The target was a bacterial transcriptional repressor: MVSKLRSRGVRMTPQRLGVLKTLAGSVNHPTVEEIYEQIKRQFPTVSLATVYKTVSLLKGLNEVLELGFPDASNRYDGYRPFPHPHVICVRCRKIMDPELVNLEAISAEMSRKTGYEIQYHRLDFFGICPECRKSG

The starting nanobody, numbered sequentially along its chain, was: EVQLVESGGGLVQPGGSLTLSCAASGFTGDFDWMAWYRQAPGKKRELVAGVTDFGITNYMDSVKGRFTISRDNAKNSVYLQMNSLRAEDTAVYYCAAYLRRGGYSLYWGQGTLVTVSS

Modelled complex:
């Protein structure tokens, strides 16, 4: 494990490995601040800046997915670190991870229409969850 | 063509153990992520355990401490050691693997049945 990270030029300190493991076990799509609060329990001297830098590194390694929001902190998915759809409630910010059956067909159509070899995708849906719909 | 073949399923008593194996063929190199999913009758397919290329594991809450996922990249294989089995673990278990360069979806095996009953 560590040797493979080193072959990509990544220095994996205990704090960095702790951040990665925290993300891998998190089903709730945490923000960097939420990750920091969790990792601080294991590494009291860790800085928020260190956590930000580590998450950015892991994003570049495709070990986490970044879920971007225009007016809120980004969230991260390390539990399923491969491209998959997310559905986000615009009112309460709840995130769901549904299975999408024909994703390959969508990619194939894009490849056919553009000539591109598709490498990865980002696919997010924004809507109103059933709970928020009840509240009007 | 990438193919995943599961083995090791069967009938076991509550509290027993099984080891599931999944071997990949038609691919040289390392999968970016490998995993075990399961699906009980009438239920949605759910992620049981996953392991990244770097060896970082995750588990669904109900199997933590009882199941262990491991992979052997030299054999292109992933394993699930299942201990302290319970009736609710009864399901078809599916091997899954992901290649970043292979697109946007998982490769899937055909499944192996695990039945936990007395």
């Amino acid at each position: 494990m560590v040797s493979k990270l080193r072959s990509r030029g990544v220095r994996m300190t205990p704090q960095r490995l702790g951040v990665l493991k925290t993300l891998a076990g998190s089903v709730n799509h945490p923000t960097v601040e939420e990750i920091y609060e969790q990792i601080k329990r294991q590494f009291p001297t860790v800085s928020l800046a260190t956590v930000y830098k580590t998450v950015s590194l892991l994003k570049g390694l495709n070990e986490v997915l970044e879920l971007g929001f225009p007016d809120a902190s980004n969230r991260y998915d390390g539990y399923r670190p491969f491209p998959h759809p997310h559905v986000i409630c615009v009112r309460c910010r709840k995130i769901m991870d549904p299975e999408l059956v024909n994703l390959e067909a969508i990619s194939a159509e894009m490849s056919r229409k553009t000539g591109y070899e598709i490498q990865y995708h980002r696919l997010d849906f924004f809507g109103i969850c059933p709970e928020c719909r009840k509240s009007g | 063509e990438v193919q995943l073949v599961e083995s090791g399923g069967g009938l076991v008593q509550p509290g027993g153990s099984l080891t599931l194996s999944c071997a990949a063929s038609g691919f040289t190199g390392d999968f970016d992520w490998m995993a075990w999913y399961r699906q009980a009758p009438g239920k949605k397919r759910e992620l049981v355990a996953g392991v990244t290329d770097f060896g970082i594991t995750n588990y669904m809450d109900s199997v933590k401490g009882r199941f262990t996922i491991s992979r052997d990249n030299a054999k292109n294989s992933v394993y699930l050691q299942m201990n302290s089995l319970r009736a609710e673990d009864t399901a078809v278990y599916y091997c899954a693997a992901y290649l970043r360069r292979g697109g946007y979806s998982l490769y899937w095996g055909q499944g192996t049945l695990v039945t936990v009953s007395s």

All structures and binding effects described here were computed, not measured.

The first mutant combined F54V in the binder's CDR2 loop with R100K in CDR3, and predicted binding was reduced. Neither it nor the starting design could be placed reliably on the target, so contacts offered no explanation. The starting design remained the running best.

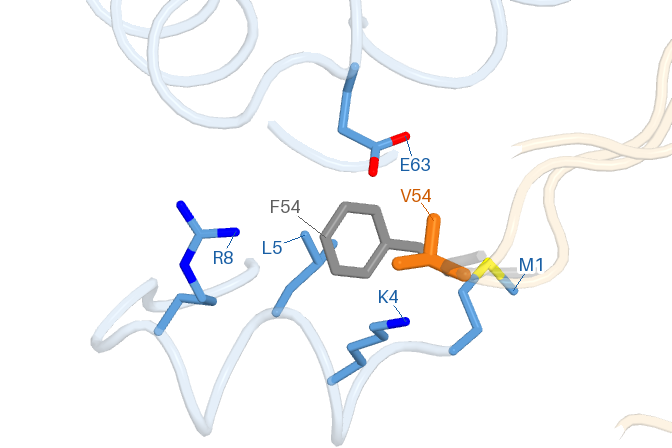
F54V is shown near target L5, R8 and E63, with the old side chain gray, the new one orange and target residues blue. In every panel, a dashed line is a polar contact in that particular model; some don't hold up in repeat predictions, and the text doesn't count them.

Next came T52S in CDR2 with Y98F in CDR3, a pair predicted to be harmless. Trimming a methyl group and a hydroxyl left the binding mode unresolved, and neither mutation was kept.

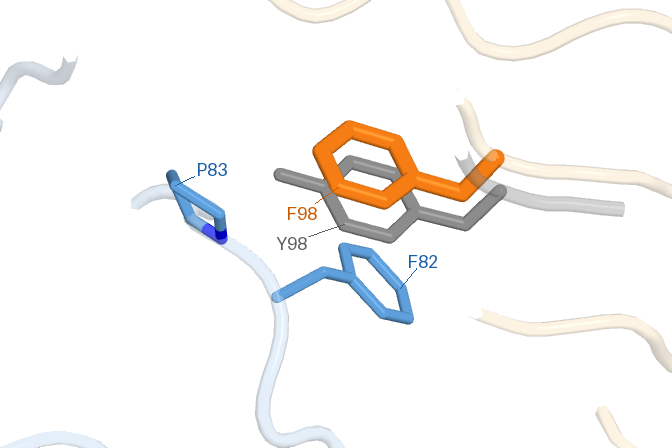
Y98F is shown with target F82 and P83.

With I56F and Y59V, both in CDR2, the modelled interaction got weaker. One position gained an aromatic ring and the other lost one, but without a dependable structure neither could be blamed.

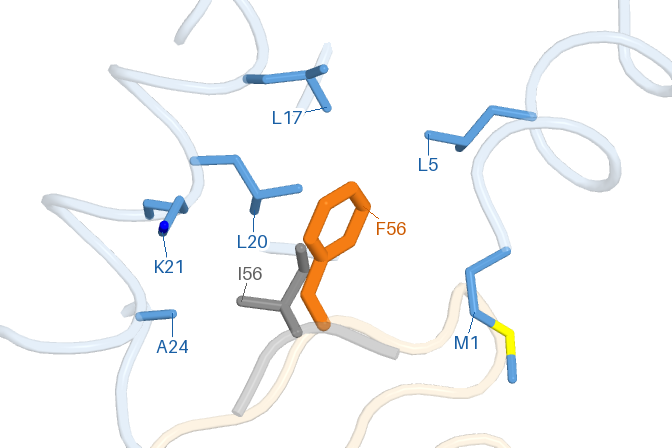
I56F is shown among target L17, L20, K21 and A24.

Pairing W33F in CDR1 with T52F left predicted binding unchanged. A smaller ring at 33 and a bulkier residue at 52 still gave no settled placement, so the starting design stayed.

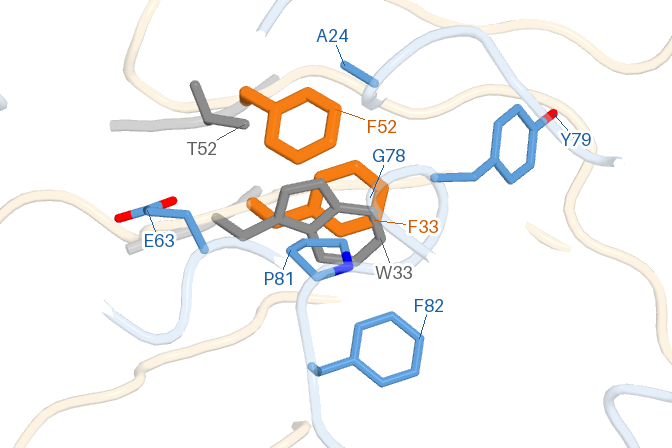
W33F and T52F are shown near target Y79, P81 and F82.

D30I, alone in CDR1, was predicted to be harmful. It exchanged a negative charge for a branched hydrophobic group, though the complex was too uncertain to say why that mattered.

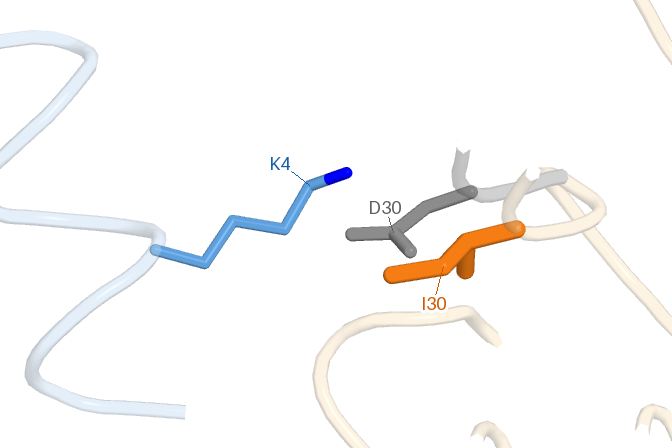
D30I is shown with target K4.

The mutant carrying T52H and Y59L was expected to be a stronger binder, and it became the running best. For the first time, the nanobody had a credible position on the target. Its H52 rested against target A24 and P81, while L59 only grazed target Y79. That made the histidine ring the likelier contributor, although the two mutations were not separated.

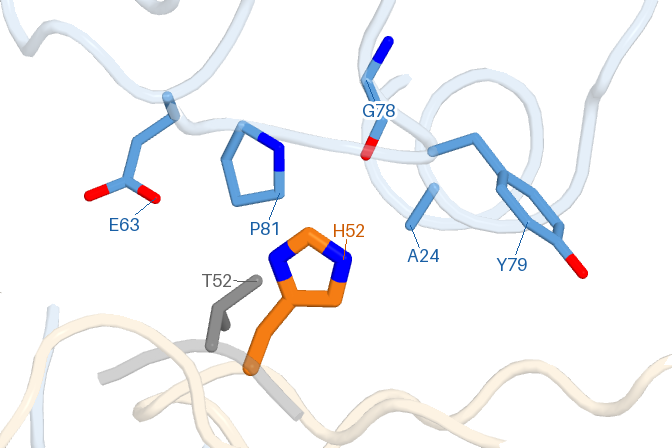
T52H is shown with target A24, E63, G78 and P81.

On this new background, H52Q with Y98V reduced predicted binding. Binder H52 had lain against target A24 and P81, and binder Y98 against target P81, F82 and P83. With both rings gone, the placement became uncertain again. Flat rings suit proline and phenylalanine surfaces, so either loss could have mattered.

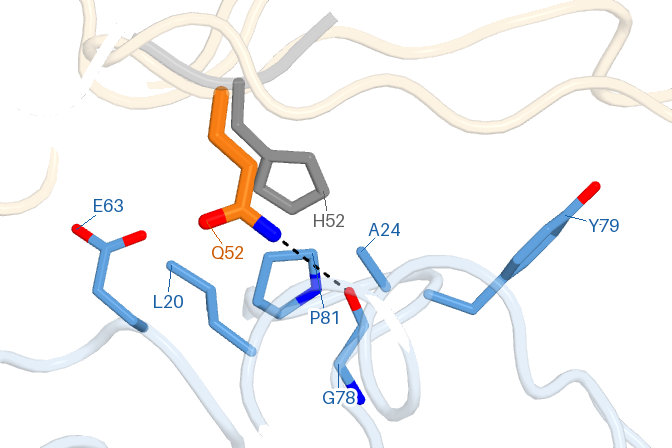
H52Q is shown near target L20, A24, E63 and P81.

S105R in CDR3 was predicted to be tolerated, with no gain, and was not kept. The serine had only brushed target E104, and the arginine did the same. Opposite charges nearby were not enough to produce a salt bridge.

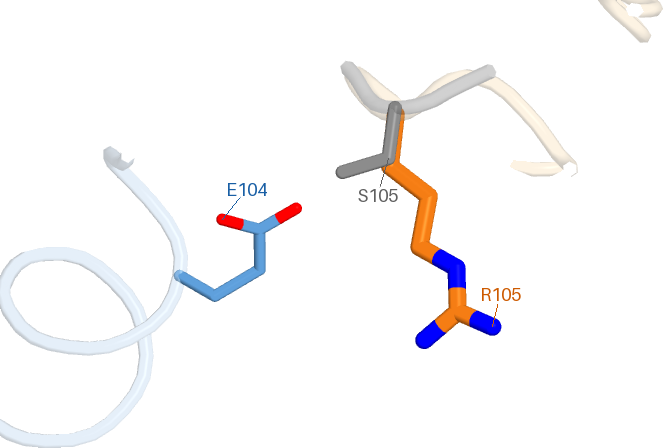
S105R is shown beside target E104.

Together, W33S and I56L made the modelled interaction much weaker. Binder W33 had covered target P81 and F82, while I56 had nestled against target L20, K21 and A24. The mutant had no reliable placement. Losing the broad tryptophan ring was a plausible cause, but the altered branching at 56 may also have counted.

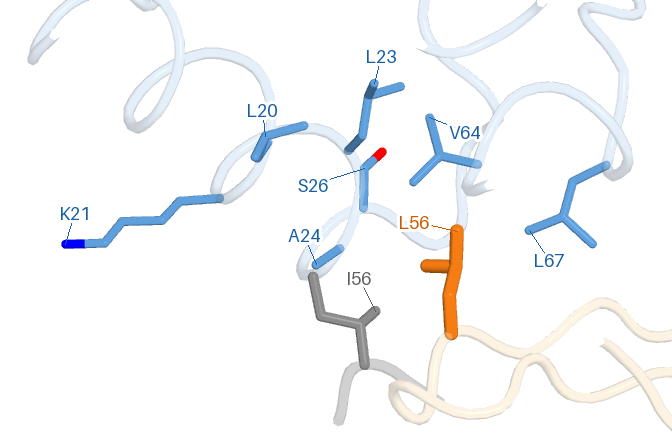
I56L is shown among target L20, K21 and A24.

Y98V was then paired with L106Y, also in CDR3, and the combination was predicted to be damaging. Both original residues had touched target F82, with Y98 also reaching the prolines on either side. Shrinking one and enlarging the other may have spoiled their shared fit, though the new contacts could not be trusted.

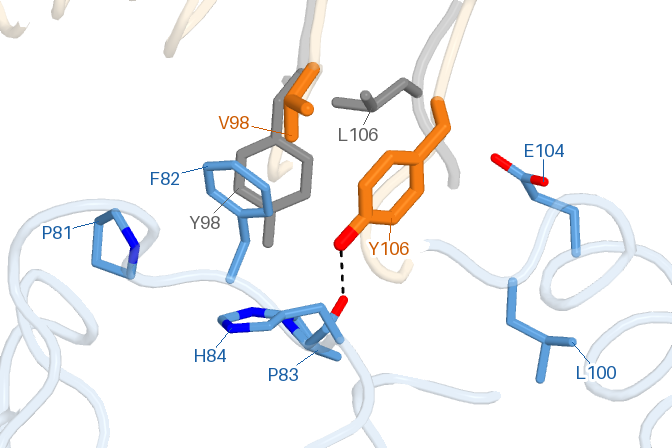
L106Y and Y98V are shown around target P81, F82 and P83.

The N58E and Y98R mutant was expected to be a far weaker binder. In CDR2, N58 had leaned on target Y79 and hydrogen-bonded to the target backbone at A24 and Y79. Glutamate cannot donate hydrogen bonds as asparagine does, and arginine put a charge where Y98 had met the nonpolar target stretch from P81 to P83. Either could explain why a defined binding mode vanished.

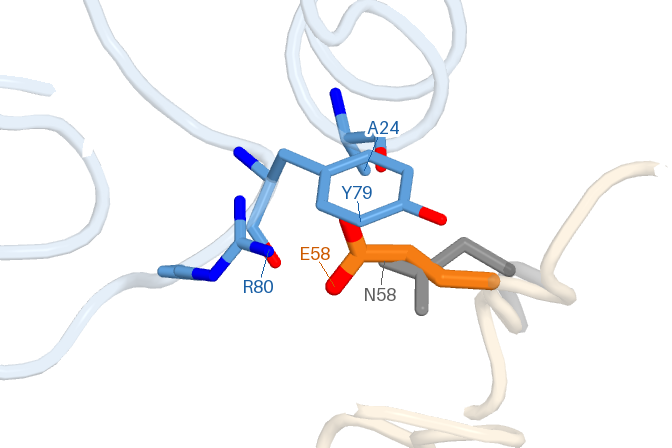
N58E, laid onto the running best's pose, is shown with target A24, Y79 and R80.

H52L by itself sharply reduced predicted binding. The histidine had sat against target A24 and P81, whereas leucine left the nanobody without a convincing position. This mutant isolated position 52 and suggested that hydrophobic bulk was insufficient there: the flat shape of histidine, its polar nitrogens or both seemed to matter.

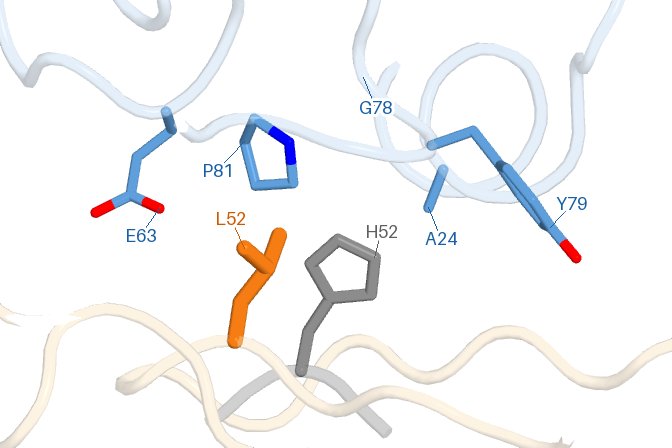
H52L is shown with target A24, E63, G78 and P81.

After Y104Q in CDR3, predicted binding was unchanged. The tyrosine had contacted target P83, S107 and H121. Glutamine instead lay along target Q119 and Y120 and hydrogen-bonded to the backbone of Q119 and H121. One set of contacts apparently compensated for the other, and the running best retained Y104.

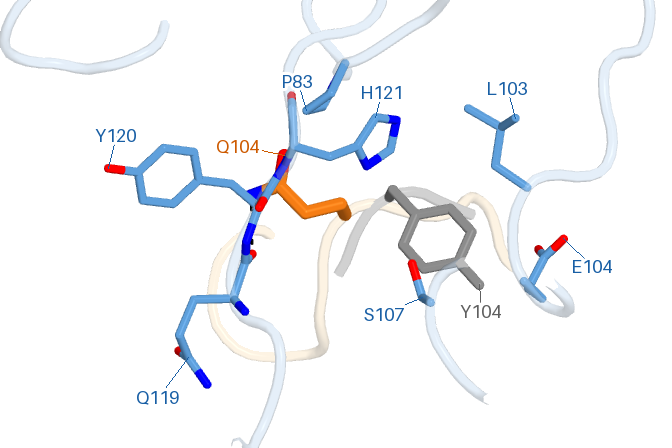
Y104Q is shown near target P83, Q119, Y120 and H121.

With D32N in CDR1, the modelled interaction got much stronger, and this mutant became the running best. The aspartate had made no lasting contact, but asparagine hydrogen-bonded to the backbone of target L61. Binder H52 also traded its contact with target A24 for one with L20, and gained hydrogen bonds to the side chain and backbone of target E63. Meanwhile, binder D53 let go of target K4, and I56 of target A24. The amide supplied a donor that aspartate lacked, and removing a negative charge may also have eased the approach to E63.

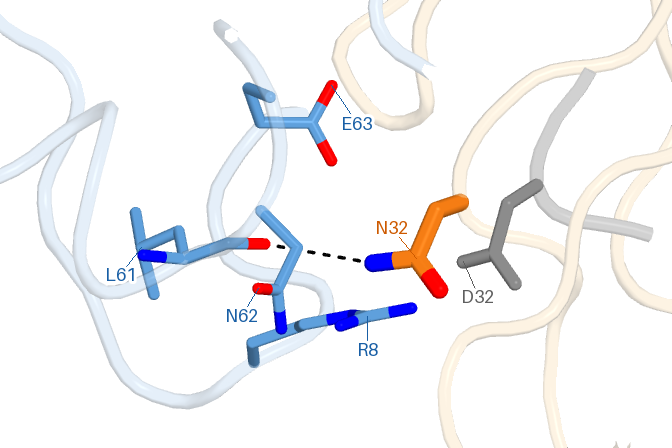
D32N is shown with target L61, N62 and E63.

Adding I56Y and L59F was predicted to be harmful. Binder I56 had fitted against L17, L20 and K21 on a target helix. Tyrosine bonded to the L17 backbone but, of that packing, kept only K21. Binder F59 gained a backbone hydrogen bond to target Y79. Elsewhere, H52 lost target L20 and its bond to the E63 backbone, and F54 lost target M12. The new bonds apparently did not repay the disturbance to CDR2.

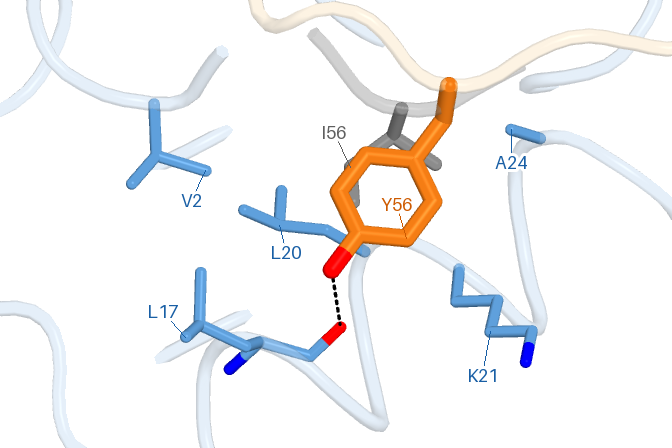
I56Y is shown beside target L17, L20 and K21.

F54Y yielded what was expected to be a weaker binder. The phenylalanine had touched target M12, L61 and E63; tyrosine touched L5, L20 and E63, and the nanobody shifted. Binder H52 and I56 regained target A24, and the L59 backbone bonded to target Y79. However, N32 lost its bond to target L61, and H52 lost target L20 and the E63 backbone. The extra hydroxyl probably fitted poorly in this largely hydrophobic spot, undoing much of what D32N had brought.

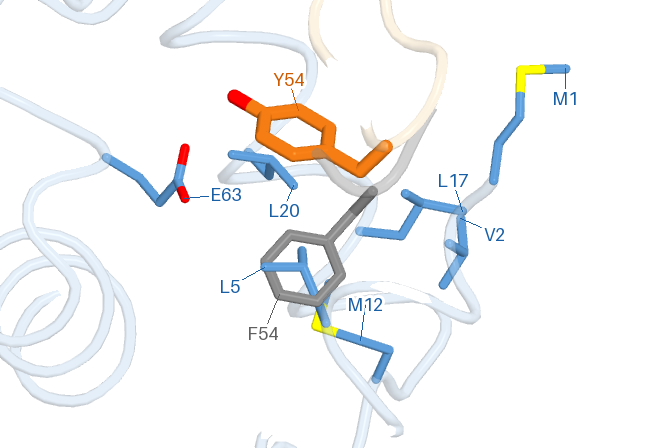
F54Y is shown among target L5, M12, L20 and E63.

L106Q was predicted to be severely damaging. Leucine had rested on target F82, whereas glutamine gave up that contact and bonded through its backbone to target E104. Although H52 gained packing against target E63, hydrogen bonds disappeared between binder N32 and target L61, and between binder S105 and target E104. A polar amide seemed a poor partner for F82, with consequences reaching as far as CDR1.

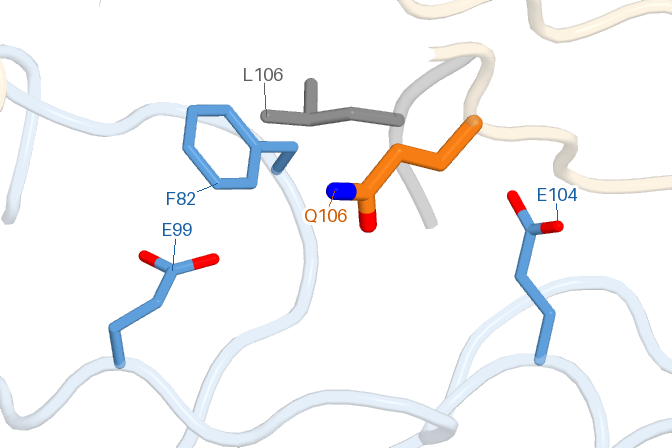
L106Q is shown with target F82, E99 and E104.

D53S with L59Y, both in CDR2, improved predicted binding, and both were kept. Binder D53 had hydrogen-bonded to target S7 and formed a salt bridge with R8, but it also sat close to the negative target E63. Serine hydrogen-bonded to both R8 and E63 while preserving its backbone bond to E63, so relief from repulsion may have outweighed the lost salt bridge. The restored Y59 bonded through its backbone to target Y79, which leucine had only skimmed, and framework K44 gained contact with target E99. Neither mutation could be credited alone.

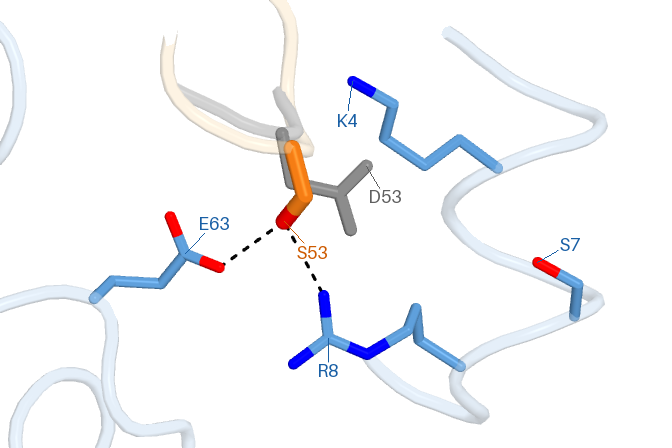
D53S is shown near target S7, R8 and E63.

That mutant was the best design overall: EVQLVESGGGLVQPGGSLTLSCAASGFTGDFNWMAWYRQAPGKKRELVAGVHSFGITNYMDSVKGRFTISRDNAKNSVYLQMNSLRAEDTAVYYCAAYLRRGGYSLYWGQGTLVTVSS

It differed from the start by D32N, T52H and D53S, since position 59 had returned to tyrosine. Its predicted binding was greatly improved, and its interface was modelled with confidence.

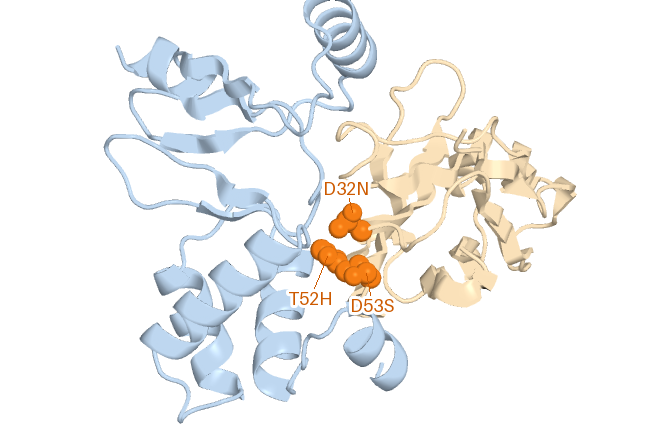
The whole final complex is shown with the target pale blue, the binder pale orange and the side chains that differ from the start as orange spheres.

So what did this target want? Around target L61 and E63, the predictions favored uncharged hydrogen-bonding side chains on the binder: asparagine at 32, histidine at 52 and, less certainly, serine at 53. Over target P81 to P83, they favored a hydrophobic cover of aromatic W33 and Y98 with aliphatic L106. Near target L20, they favored nonpolar F54 and I56, with the amide of N58 holding the target backbone nearby. The evidence for binder positions 33, 56, 58 and 98 came only from paired mutations, while 104 and 105 each tolerated a substitution.

The predictions argued against acidic residues near target E63, leucine at binder position 52, an added hydroxyl at 54 and a polar side chain at 106. They favored new hydrogen bonds when the hydrophobic packing around them largely survived.